Mutating an antibody Fv against an ATP synthase subunit

The starting design was an antibody Fv set against the strands and loops of an ATP synthase F1 complex delta/epsilon subunit N-terminal domain-containing protein from Katanobacteria. All structures and binding changes here were computed by a prediction model, not measured.

Target: MLNTIPKDIKLFLNMQSQDRVFHKGGVETVTGLNDKGEFDILPQHANFISLVRNYIIIDKGLKTEKKFAIAKGILRTTKNRVDIFLD

Starting design: VH: QVQLVQSGAEVKKPGASVKVSCKASGYTDKDYLNHWVRQAPGQGLEWMGYILPAVGFTKYHQNFKDRVTMTRDTSISTAYMELSRLRSDDTAVYYCAREEEDSDFPDAFAYWGQGTTVTVSS VL: DIVMSQSPSSLSASVGDRVTITCKSSQSLSAPGYPGSFLAWYQQKPGKSPKLLIYWDYTRQSGVPDRFSGSGSGTDFTLTISSLQPEDFATYYCQQDYNGITFGQGTKLEIK

Structure prediction before any mutation:
């Protein structure tokens, strides 16, 4: 399907554990931490799967920044969607 | 386009286990969730859980958490659901399902297997 | 679990009729700043797997006829079939994916 991406592209973040939704909605960026260090997910990023631990930051450096303390989880991206499956 | 083909019908006694397979064909990506949904005769749809095949991550609905195990073999594009300690009310059609791979859409199931009938009777 | 309540449980209608099926969730399925809700509609015929019709409460899946439409917001959602065809007699389910996944109990649509 051509042109399925919105004009003003944002990431859609779905971050939840087994029983709690931490964030479900649009964000500018997602920042996580894995064994290689801190990494950033931007809109239209390639498919990526990583373990994440300690924290997730949404909109790092922006007025809408939020930081979440986490134990560990799995981060998966497809194009403009980020899913974070927390323990 | 993804096609999901499930293993054949099973007849089991109470207390036994059943393992249902779901093989993806066409294009497929191990980075997409494989869900399991069941339907008892004359009843509605009941979500059981999912697996993310690339890393083996699972999430189970609380009603099945103690009895279900979801696994995969990515080399043959196949997911598995095993349900143990079967009882008569586990008699149902068991479906595997997936979201569309080129979609930004969360867990709406564009692809469904044909279903596997599991009958539990003494 | 988010409870999904469908209404009616069954209905009889004739070819050409306009039918409306409703679904109510126990909590909001919307996200701030997004136009749709985390709600989908499926059609299931006897002995067949469910077929996705509508997702994001109003977006038709590829290949689904224009006579099917979804609407609603928050907790109240509606599937409408504007002119019933012979192939539309089936059971219809709503589904939320806001937190986990739950289905409504189904609405059986029968030919009058």
């Amino acid at each position: 399907m051509l042109n399925t991406i919105p004009k003003d592209i944002k990431l859609f973040l779905n971050m939840q554990s087994q029983d709690r939704v931490f964030h479900k909605g649009g964000v500018e960026t997602v920042t996580g931490l894995n064994d290689k260090g801190e990494f950033d997910i931007l809109p239209q990023h390639a498919n990526f799967i990583s373990l994440v631990r300690n924290y997730i930051i949404i909109d790092k450096g922006l007025k809408t920044e939020k930081k979440f303390a986490i134990a560990k989880g799995i981060l998966r991206t497809t194009k403009n969607r980020v899913d974070i499956f927390l323990d | 386009q993804v096609q999901l083909v499930q293993s054949g019908a099973e007849v089991k006694k109470p207390g036994a286990s059943v393992k249902v397979s779901c093989k993806a064909s066409g294009y497929t990506d191990k980075d997409y969730l494989n869900h399991w949904v069941r339907q008892a005769p004359g009843q509605g749809l009941e979500w059981m859980g999912y697996i993310l095949p690339a890393v083996g991550f699972t999430k189970y609905h609380q009603n099945f958490k103690d009895r279900v195990t979801m696994t995969r073999d990515t080399s043959i594009s196949t997911a598995y659901m095993e349900l143990s300690r079967l009882r008569s009310d586990d008699t149902a059609v068991y479906y595997c399902a997936r979201e569309e791979e080129d979609s930004d859409f969360p867990d709406a199931f564009a692809y469904w297997g044909q279903g596997t009938t599991v009958t539990v009777s003494s | 679990d988010i409870v999904m309540s469908q209404s009616p449980s069954s209905l009889s209608a004739s070819v050409g009729d306009r039918v409306t099926i409703t679904c109510k969730s126990s909590q909001s399925l919307s996200a701030p700043g997004y136009p749709g809700s985390f709600l989908a509609w499926y059609q299931q015929k006897p002995g067949k797997s469910p077929k996705l019709l509508i997702y994001w409460d109003y977006t038709r899946q590829s290949g689904v006829p224009d006579r099917f439409s979804g609407s609603g917001s928050g907790t109240d959602f509606t599937l409408t079939i504007s002119s019933l065809q012979p192939e539309d007699f089936a059971t219809y389910y709503c589904q939320q994916d806001y937190n986990g996944i739950t289905f409504g109990q189904g609405t059986k649509l029968e030919i009058k």

Numbering is sequential along each chain, and binder residues carry a VH or VL label.

VH Leu33, Tyr50, Leu52 and Phe57 gathered around target Phe85, while VH Val55 and Phe57 covered target Ile74. VH Asp31 lay against target Ile49, and VH Glu99 formed a salt bridge with target Arg76. VH Lys59 reached the target's Gln16 to Gln18 stretch. The VL loops CDR-L1 and CDR-L3 rested on target Phe12, Val21, Lys24 and Gly26.

1. With VL Tyr98→Arg, predicted association with the target seemed to hold. The CDR-L3 tyrosine had rested against target Val21 and Lys24, with a backbone hydrogen bond to the lysine, whereas arginine only brushed them. New interactions elsewhere, including a salt bridge from VL Asp97 to target Lys24, may have compensated. The starting sequence remained the working design.

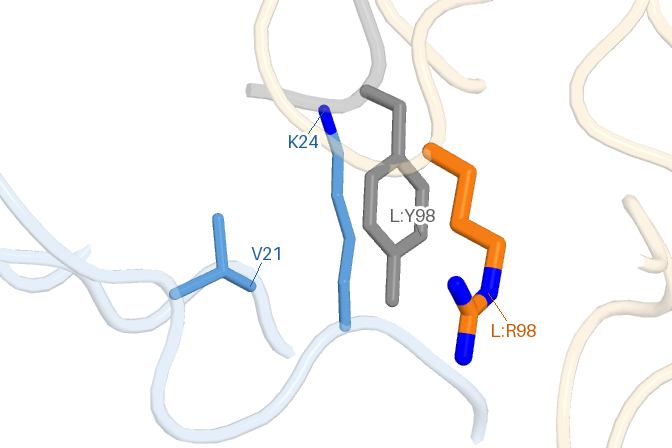
VL Tyr98→Arg beside target Val21 and Lys24, with the old side chain gray, the new one orange and target residues blue. Throughout, dashed lines are the polar contacts of just the one model drawn; the text counts only contacts that most of the models share.

2. VL Phe38→Ile with VL Tyr98→Asp was predicted to make the binder neither tighter nor looser than the working design. Isoleucine, still hydrophobic, preserved the CDR-L1 contacts with target Phe12 and Lys24, while aspartate hardly reached that lysine. The VL Asp97 salt bridge appeared again, perhaps offsetting the lost tyrosine. Neither mutation was kept.

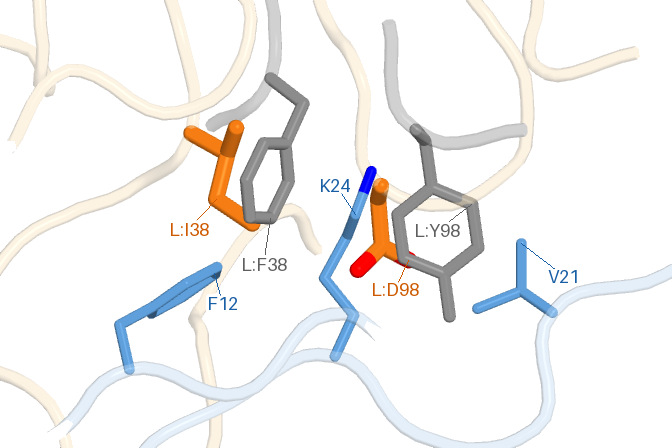
VL Phe38→Ile and Tyr98→Asp with target Phe12, Val21 and Lys24.

3. The binder was altered by VH Asp31→Leu, and its modelled grip tightened. This CDR-H1 position retained its contact with target Ile49 and its backbone hydrogen bond to target Arg76, and now also met target Asn47. Leucine probably suited the neighboring isoleucine better than a carboxylate, which is costly to shield from water. VH Val55 also settled against target Ile49. This mutant became the working design.

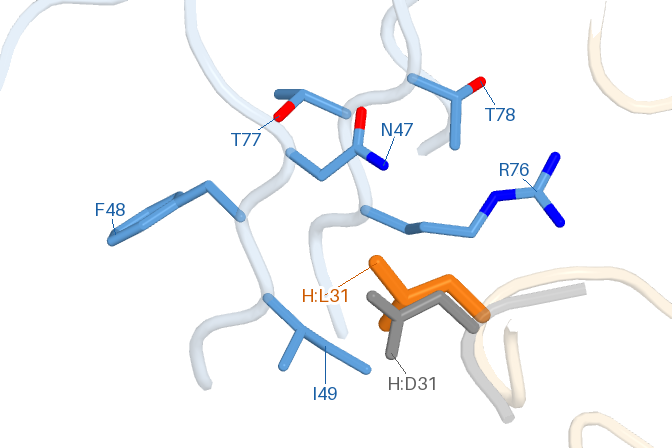
VH Asp31→Leu among target Asn47, Ile49, Arg76 and their neighbors.

4. According to the model, VL Tyr58→Ser likely had no effect on binding. The CDR-L2 tyrosine had leaned on target Leu2 and Asn3, and the small serine made no lasting contact. That hold on the target's N terminus apparently contributed little. The mutation was dropped.

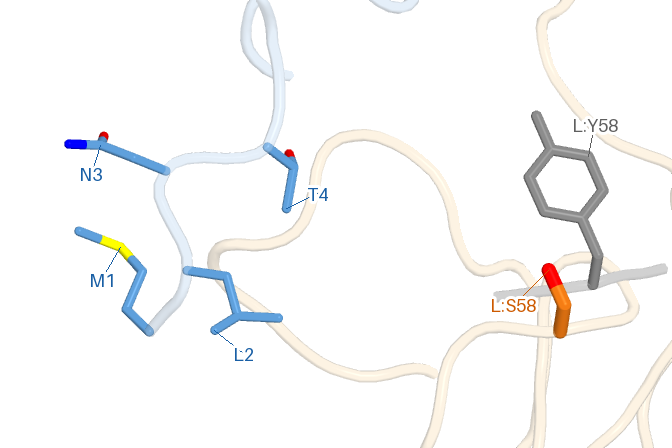
VL Tyr58→Ser near target Met1, Leu2, Asn3 and Thr4.

5. With VH Asp102→Ser and VL Gly33→Val, computed association seemed unchanged. The CDR-H3 serine maintained the hydrogen bond to target Lys79, as might be expected for a bond made through the binder's backbone. In CDR-L1, valine grazed target Lys10 and Gly26, where glycine had lacked a regular partner. The pair was set aside.

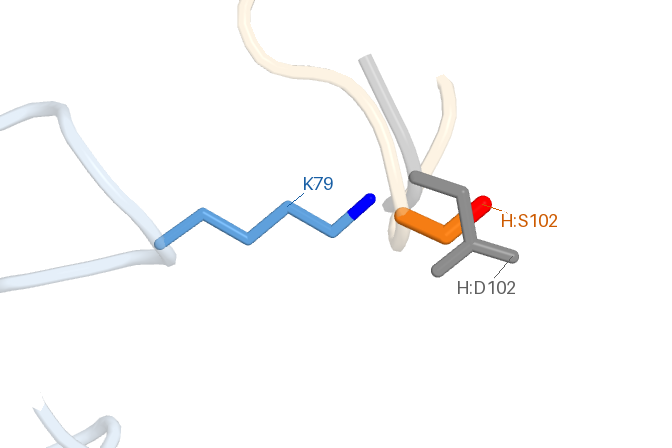
VH Asp102→Ser next to target Lys79.

6. VL Gly33→Asp likely left predicted affinity level with the working design. An acid near target Lys10 could in principle form a salt bridge, but this one made only a glancing contact. Exposed charges are already well solvated, which may explain the lack of benefit. Glycine stayed.

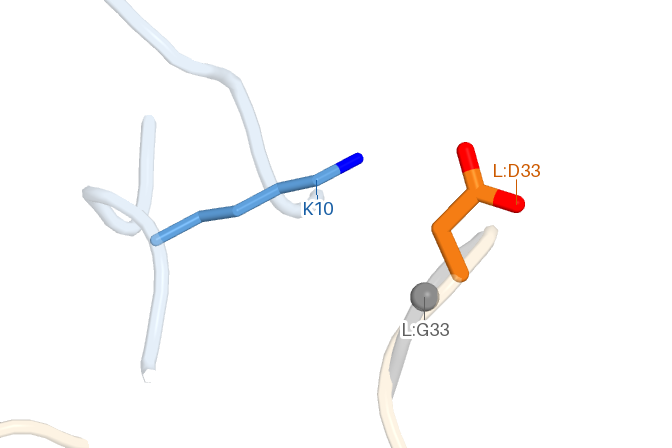
VL Gly33→Asp next to target Lys10.

7. The binder received VL Thr59→Ser, and its predicted grip stayed as it was. The CDR-L2 threonine had skimmed target Asn3, and serine skimmed both that residue and target Leu2. Several contacts shifted elsewhere, but the missing methyl group seemed unimportant at this fringe of the interface. Threonine was retained.

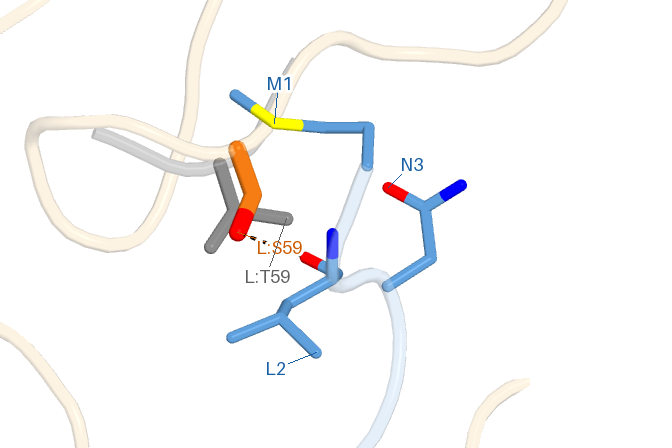
VL Thr59→Ser near target Met1, Leu2 and Asn3.

8. By the model's account, VL Gly33→Ile with VL Tyr58→Leu likely made no difference to binding. Isoleucine, like valine before it, only brushed target Lys10 and Gly26. Leucine, like serine, gave up the tyrosine's contacts with target Leu2 and Asn3. Both positions again looked tolerant, and neither mutation went forward.

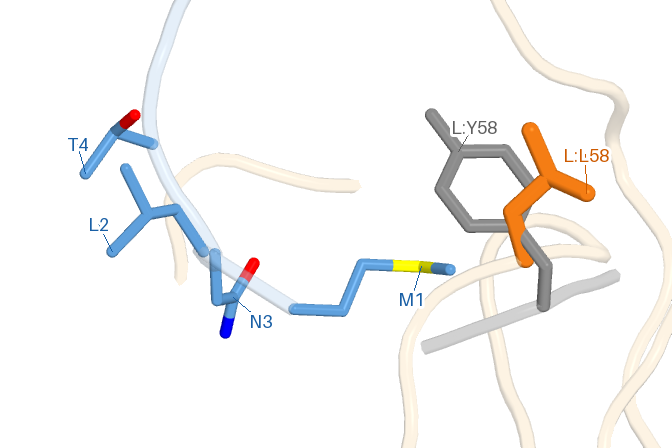
VL Tyr58→Leu near target Met1, Leu2, Asn3 and Thr4.

9. With VH Lys59→Trp and VL Asp97→Gln, predicted association seemed to improve greatly. The CDR-H2 lysine had hydrogen bonded to the backbone of target Ser17 and Gln18, whereas tryptophan lay across target Gln16, Ser17 and Gln18. A broad ring can fit well against flat amide groups, even on a polar surface. The CDR-L3 glutamine lost the aspartate's backbone hydrogen bond to target Lys24, while nearby VL Asn99 gained a hydrogen bond to target Gln16. This mutant alone could not divide the credit, and both mutations entered the working design.

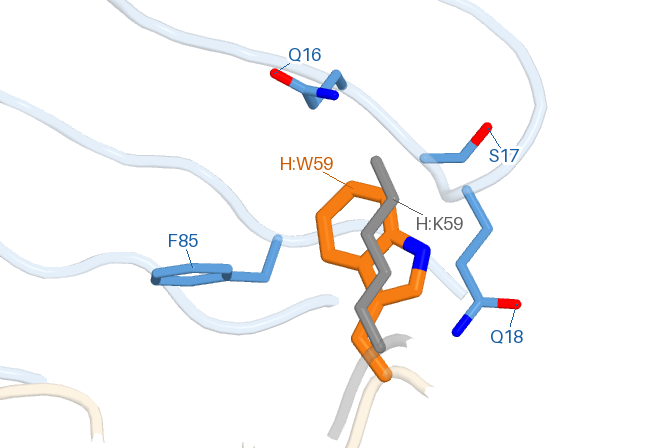
VH Lys59→Trp with target Gln16, Ser17, Gln18 and Phe85.

10. VH Val55→Lys gave a binder expected to be neither tighter nor looser than the new working design. Both side chains lay against target Ile49 and Ile74, so lysine's hydrocarbon stem probably stood in for valine in CDR-H2. Valine was kept.

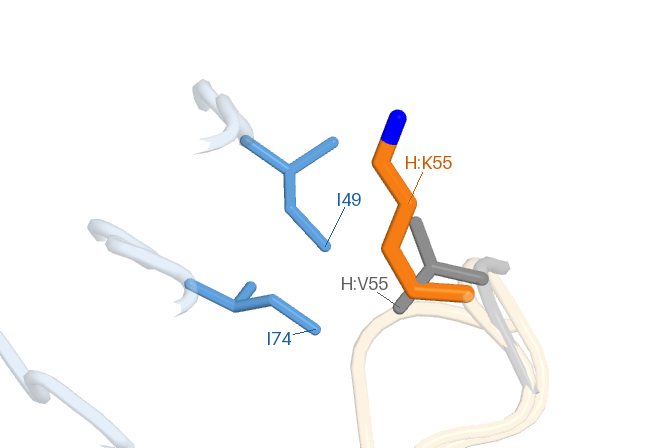
VH Val55→Lys beside target Ile49 and Ile74.

11. The binder was changed by VH Phe105→Trp and VL Tyr98→Pro, and its modelled grip loosened sharply. The CDR-H3 phenylalanine had nestled among target Asn3, Thr4, Ile5 and Phe12, but tryptophan, possibly too bulky, merely grazed target Arg81. Proline lost the tyrosine's close contacts with target Val21 and Lys24, including the backbone hydrogen bond. Earlier replacements of VL Tyr98 had been tolerated, which casts suspicion on the tryptophan, but proline restricts the backbone in ways those did not. Either could have been responsible, and both were discarded.

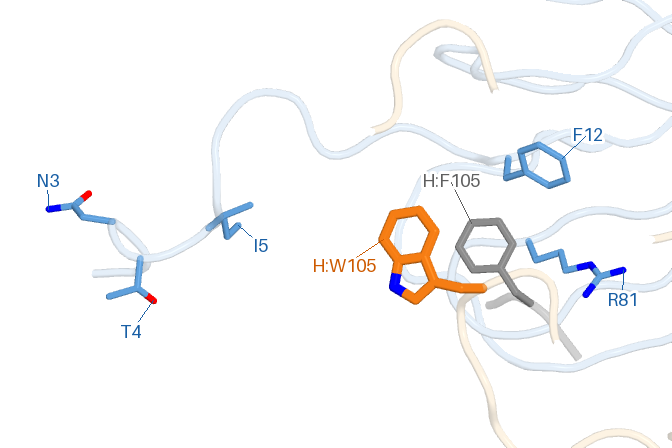
VH Phe105→Trp with target Asn3, Thr4, Ile5, Phe12 and Arg81.

12. From what the model said, the reversal VH Trp59→Lys likely diminished binding. Lysine held target Gln18 and bonded to its backbone, but did not cover target Gln16 and Ser17 as the ring had. The bond from VL Asn99 to target Gln16 also vanished. Because VL Gln97 was still present, this mutant isolated a contribution from tryptophan, which stayed in the working design.

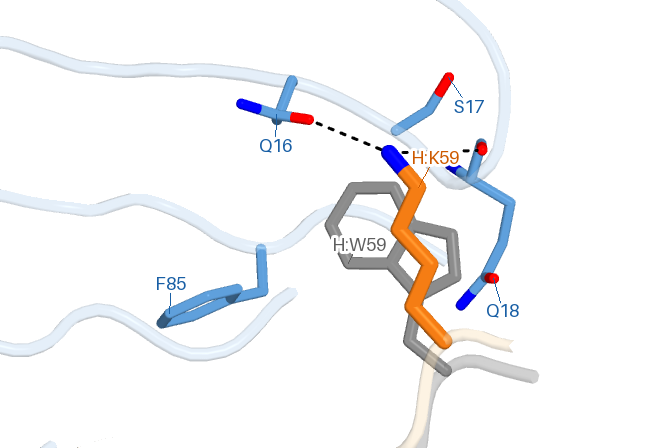
VH Trp59→Lys with target Gln16, Ser17, Gln18 and Phe85.

13. With VH Ser103→Pro, modelled association seemed to hold steady. The CDR-H3 serine had only skirted target Asn3 and Lys79. Proline pressed against that lysine and made backbone hydrogen bonds with it and target Thr78. Contacts lost elsewhere, with target Asn3, Ile5 and Gly26, may have cancelled the gain. The mutation was not adopted.

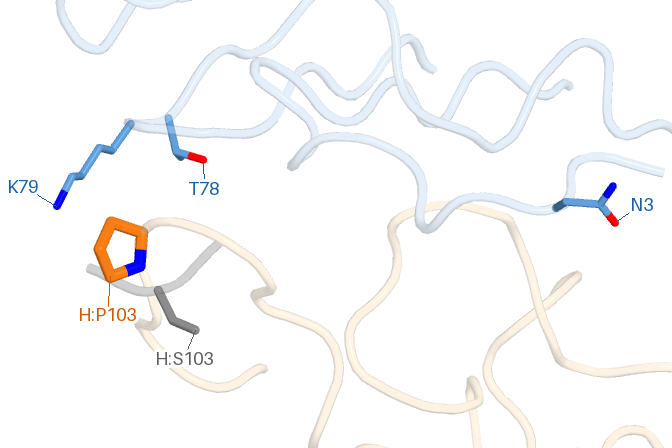
VH Ser103→Pro near target Asn3, Thr78 and Lys79.

14. VH Phe57→Ser was predicted to leave the binder about as tight as the working design. Serine abandoned the CDR-H2 ring's contacts with target Ile74 and Phe85, and VH Trp59 lost those with target Gln16 and Ser17. VH Thr58 gained a backbone hydrogen bond to target Gln18, but the contacts do not readily explain such tolerance. Phenylalanine remained.

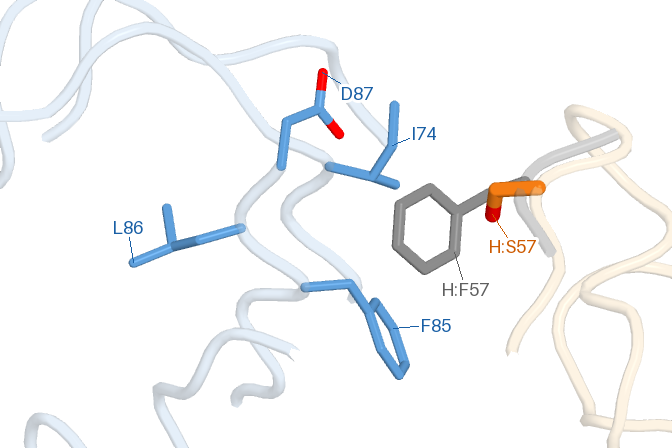
VH Phe57→Ser with target Ile74, Phe85, Leu86 and Asp87.

15. The binder took on VL Asn99→Phe, and its computed grip tightened. The CDR-L3 asparagine had hydrogen bonded to target Gln16, while phenylalanine spread over target Gln16, Gln18, Asp19, Arg20 and Val21. Filling this loop with a ring probably outweighed the lost bond, even though VH Trp59 drew away from target Gln16 and Ser17. This mutant became the working design.

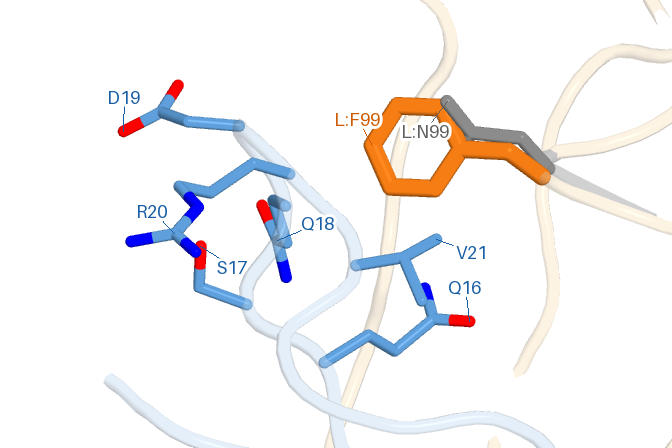
VL Asn99→Phe beside the target stretch from Gln16 to Val21.

16. The model suggested that VL Tyr34→Pro had no appreciable effect on binding. Proline kept the CDR-L1 contact with target Phe12 but let go of target Gly25 and Gly26. New contacts, including VL Ala31 against target Lys24, may have made up the difference. Tyrosine stayed.

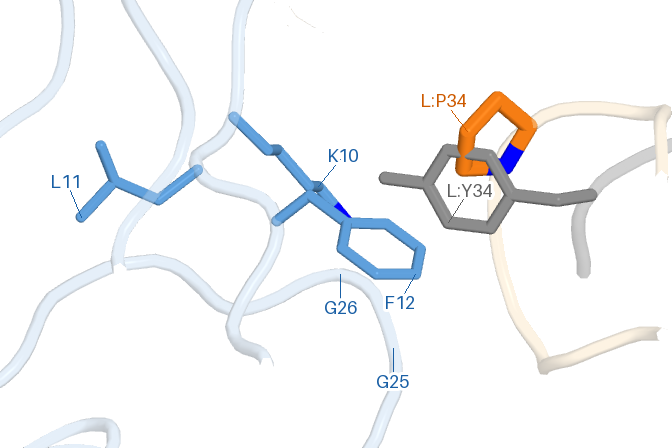
VL Tyr34→Pro with target Phe12, Gly25, Gly26 and their neighbors.

17. With VL Tyr34→Ser, predicted association again seemed to hold. Of the tyrosine's partners, serine likewise retained only target Phe12. VL Ala31 met target Lys24 and VL Pro32 formed a backbone hydrogen bond with target Gly26, suggesting that the loop could adjust around a smaller residue. The mutation was not kept.

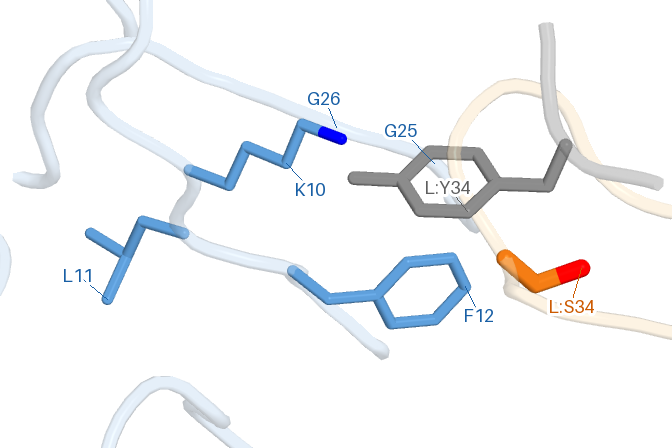
VL Tyr34→Ser with target Phe12, Gly25, Gly26 and their neighbors.

The best design overall was mutant 15, carrying VH Asp31→Leu, VH Lys59→Trp, VL Asp97→Gln and VL Asn99→Phe. It was predicted to bind far better than the start, and its interface was modelled with confidence.

Final design: VH: QVQLVQSGAEVKKPGASVKVSCKASGYTDKLYLNHWVRQAPGQGLEWMGYILPAVGFTWYHQNFKDRVTMTRDTSISTAYMELSRLRSDDTAVYYCAREEEDSDFPDAFAYWGQGTTVTVSS VL: DIVMSQSPSSLSASVGDRVTITCKSSQSLSAPGYPGSFLAWYQQKPGKSPKLLIYWDYTRQSGVPDRFSGSGSGTDFTLTISSLQPEDFATYYCQQQYFGITFGQGTKLEIK

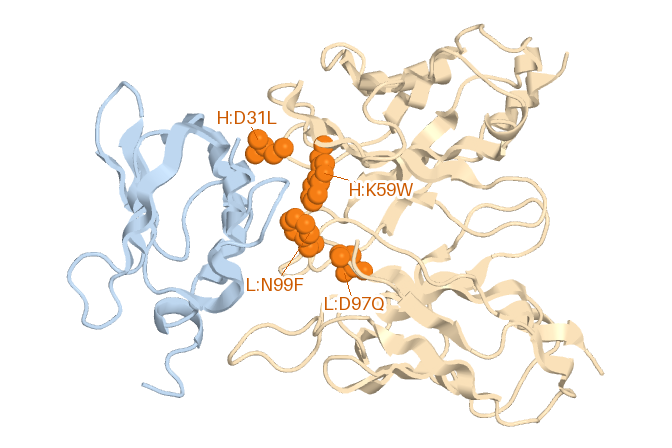
The final complex, with the target pale blue, the binder pale orange and side chains that differ from the start as orange spheres.

Against this target, the predictions favored broad aromatic side chains along its Gln16 to Val21 stretch. Tryptophan at VH 59 and phenylalanine at VL 99 each outdid a polar residue that had made hydrogen bonds there. They also favored leucine over aspartate at VH 31, beside target Ile49. The final interface further rested on the hydrophobic VH cluster around target Phe85 and on salt bridges from VH Glu99 and Asp107 to target Arg76 and Arg81, respectively, though those bridges were never tested by mutation.

The predictions offered little reward for the changes tried at peripheral VL 33, 58 and 59, and tolerated smaller residues at VL 34 and VH 57. They argued against returning VH 59 to lysine, and most strongly against combining tryptophan at VH 105 with proline at VL 98. The cautious choice is to keep phenylalanine at VH 105 and avoid proline at VL 98.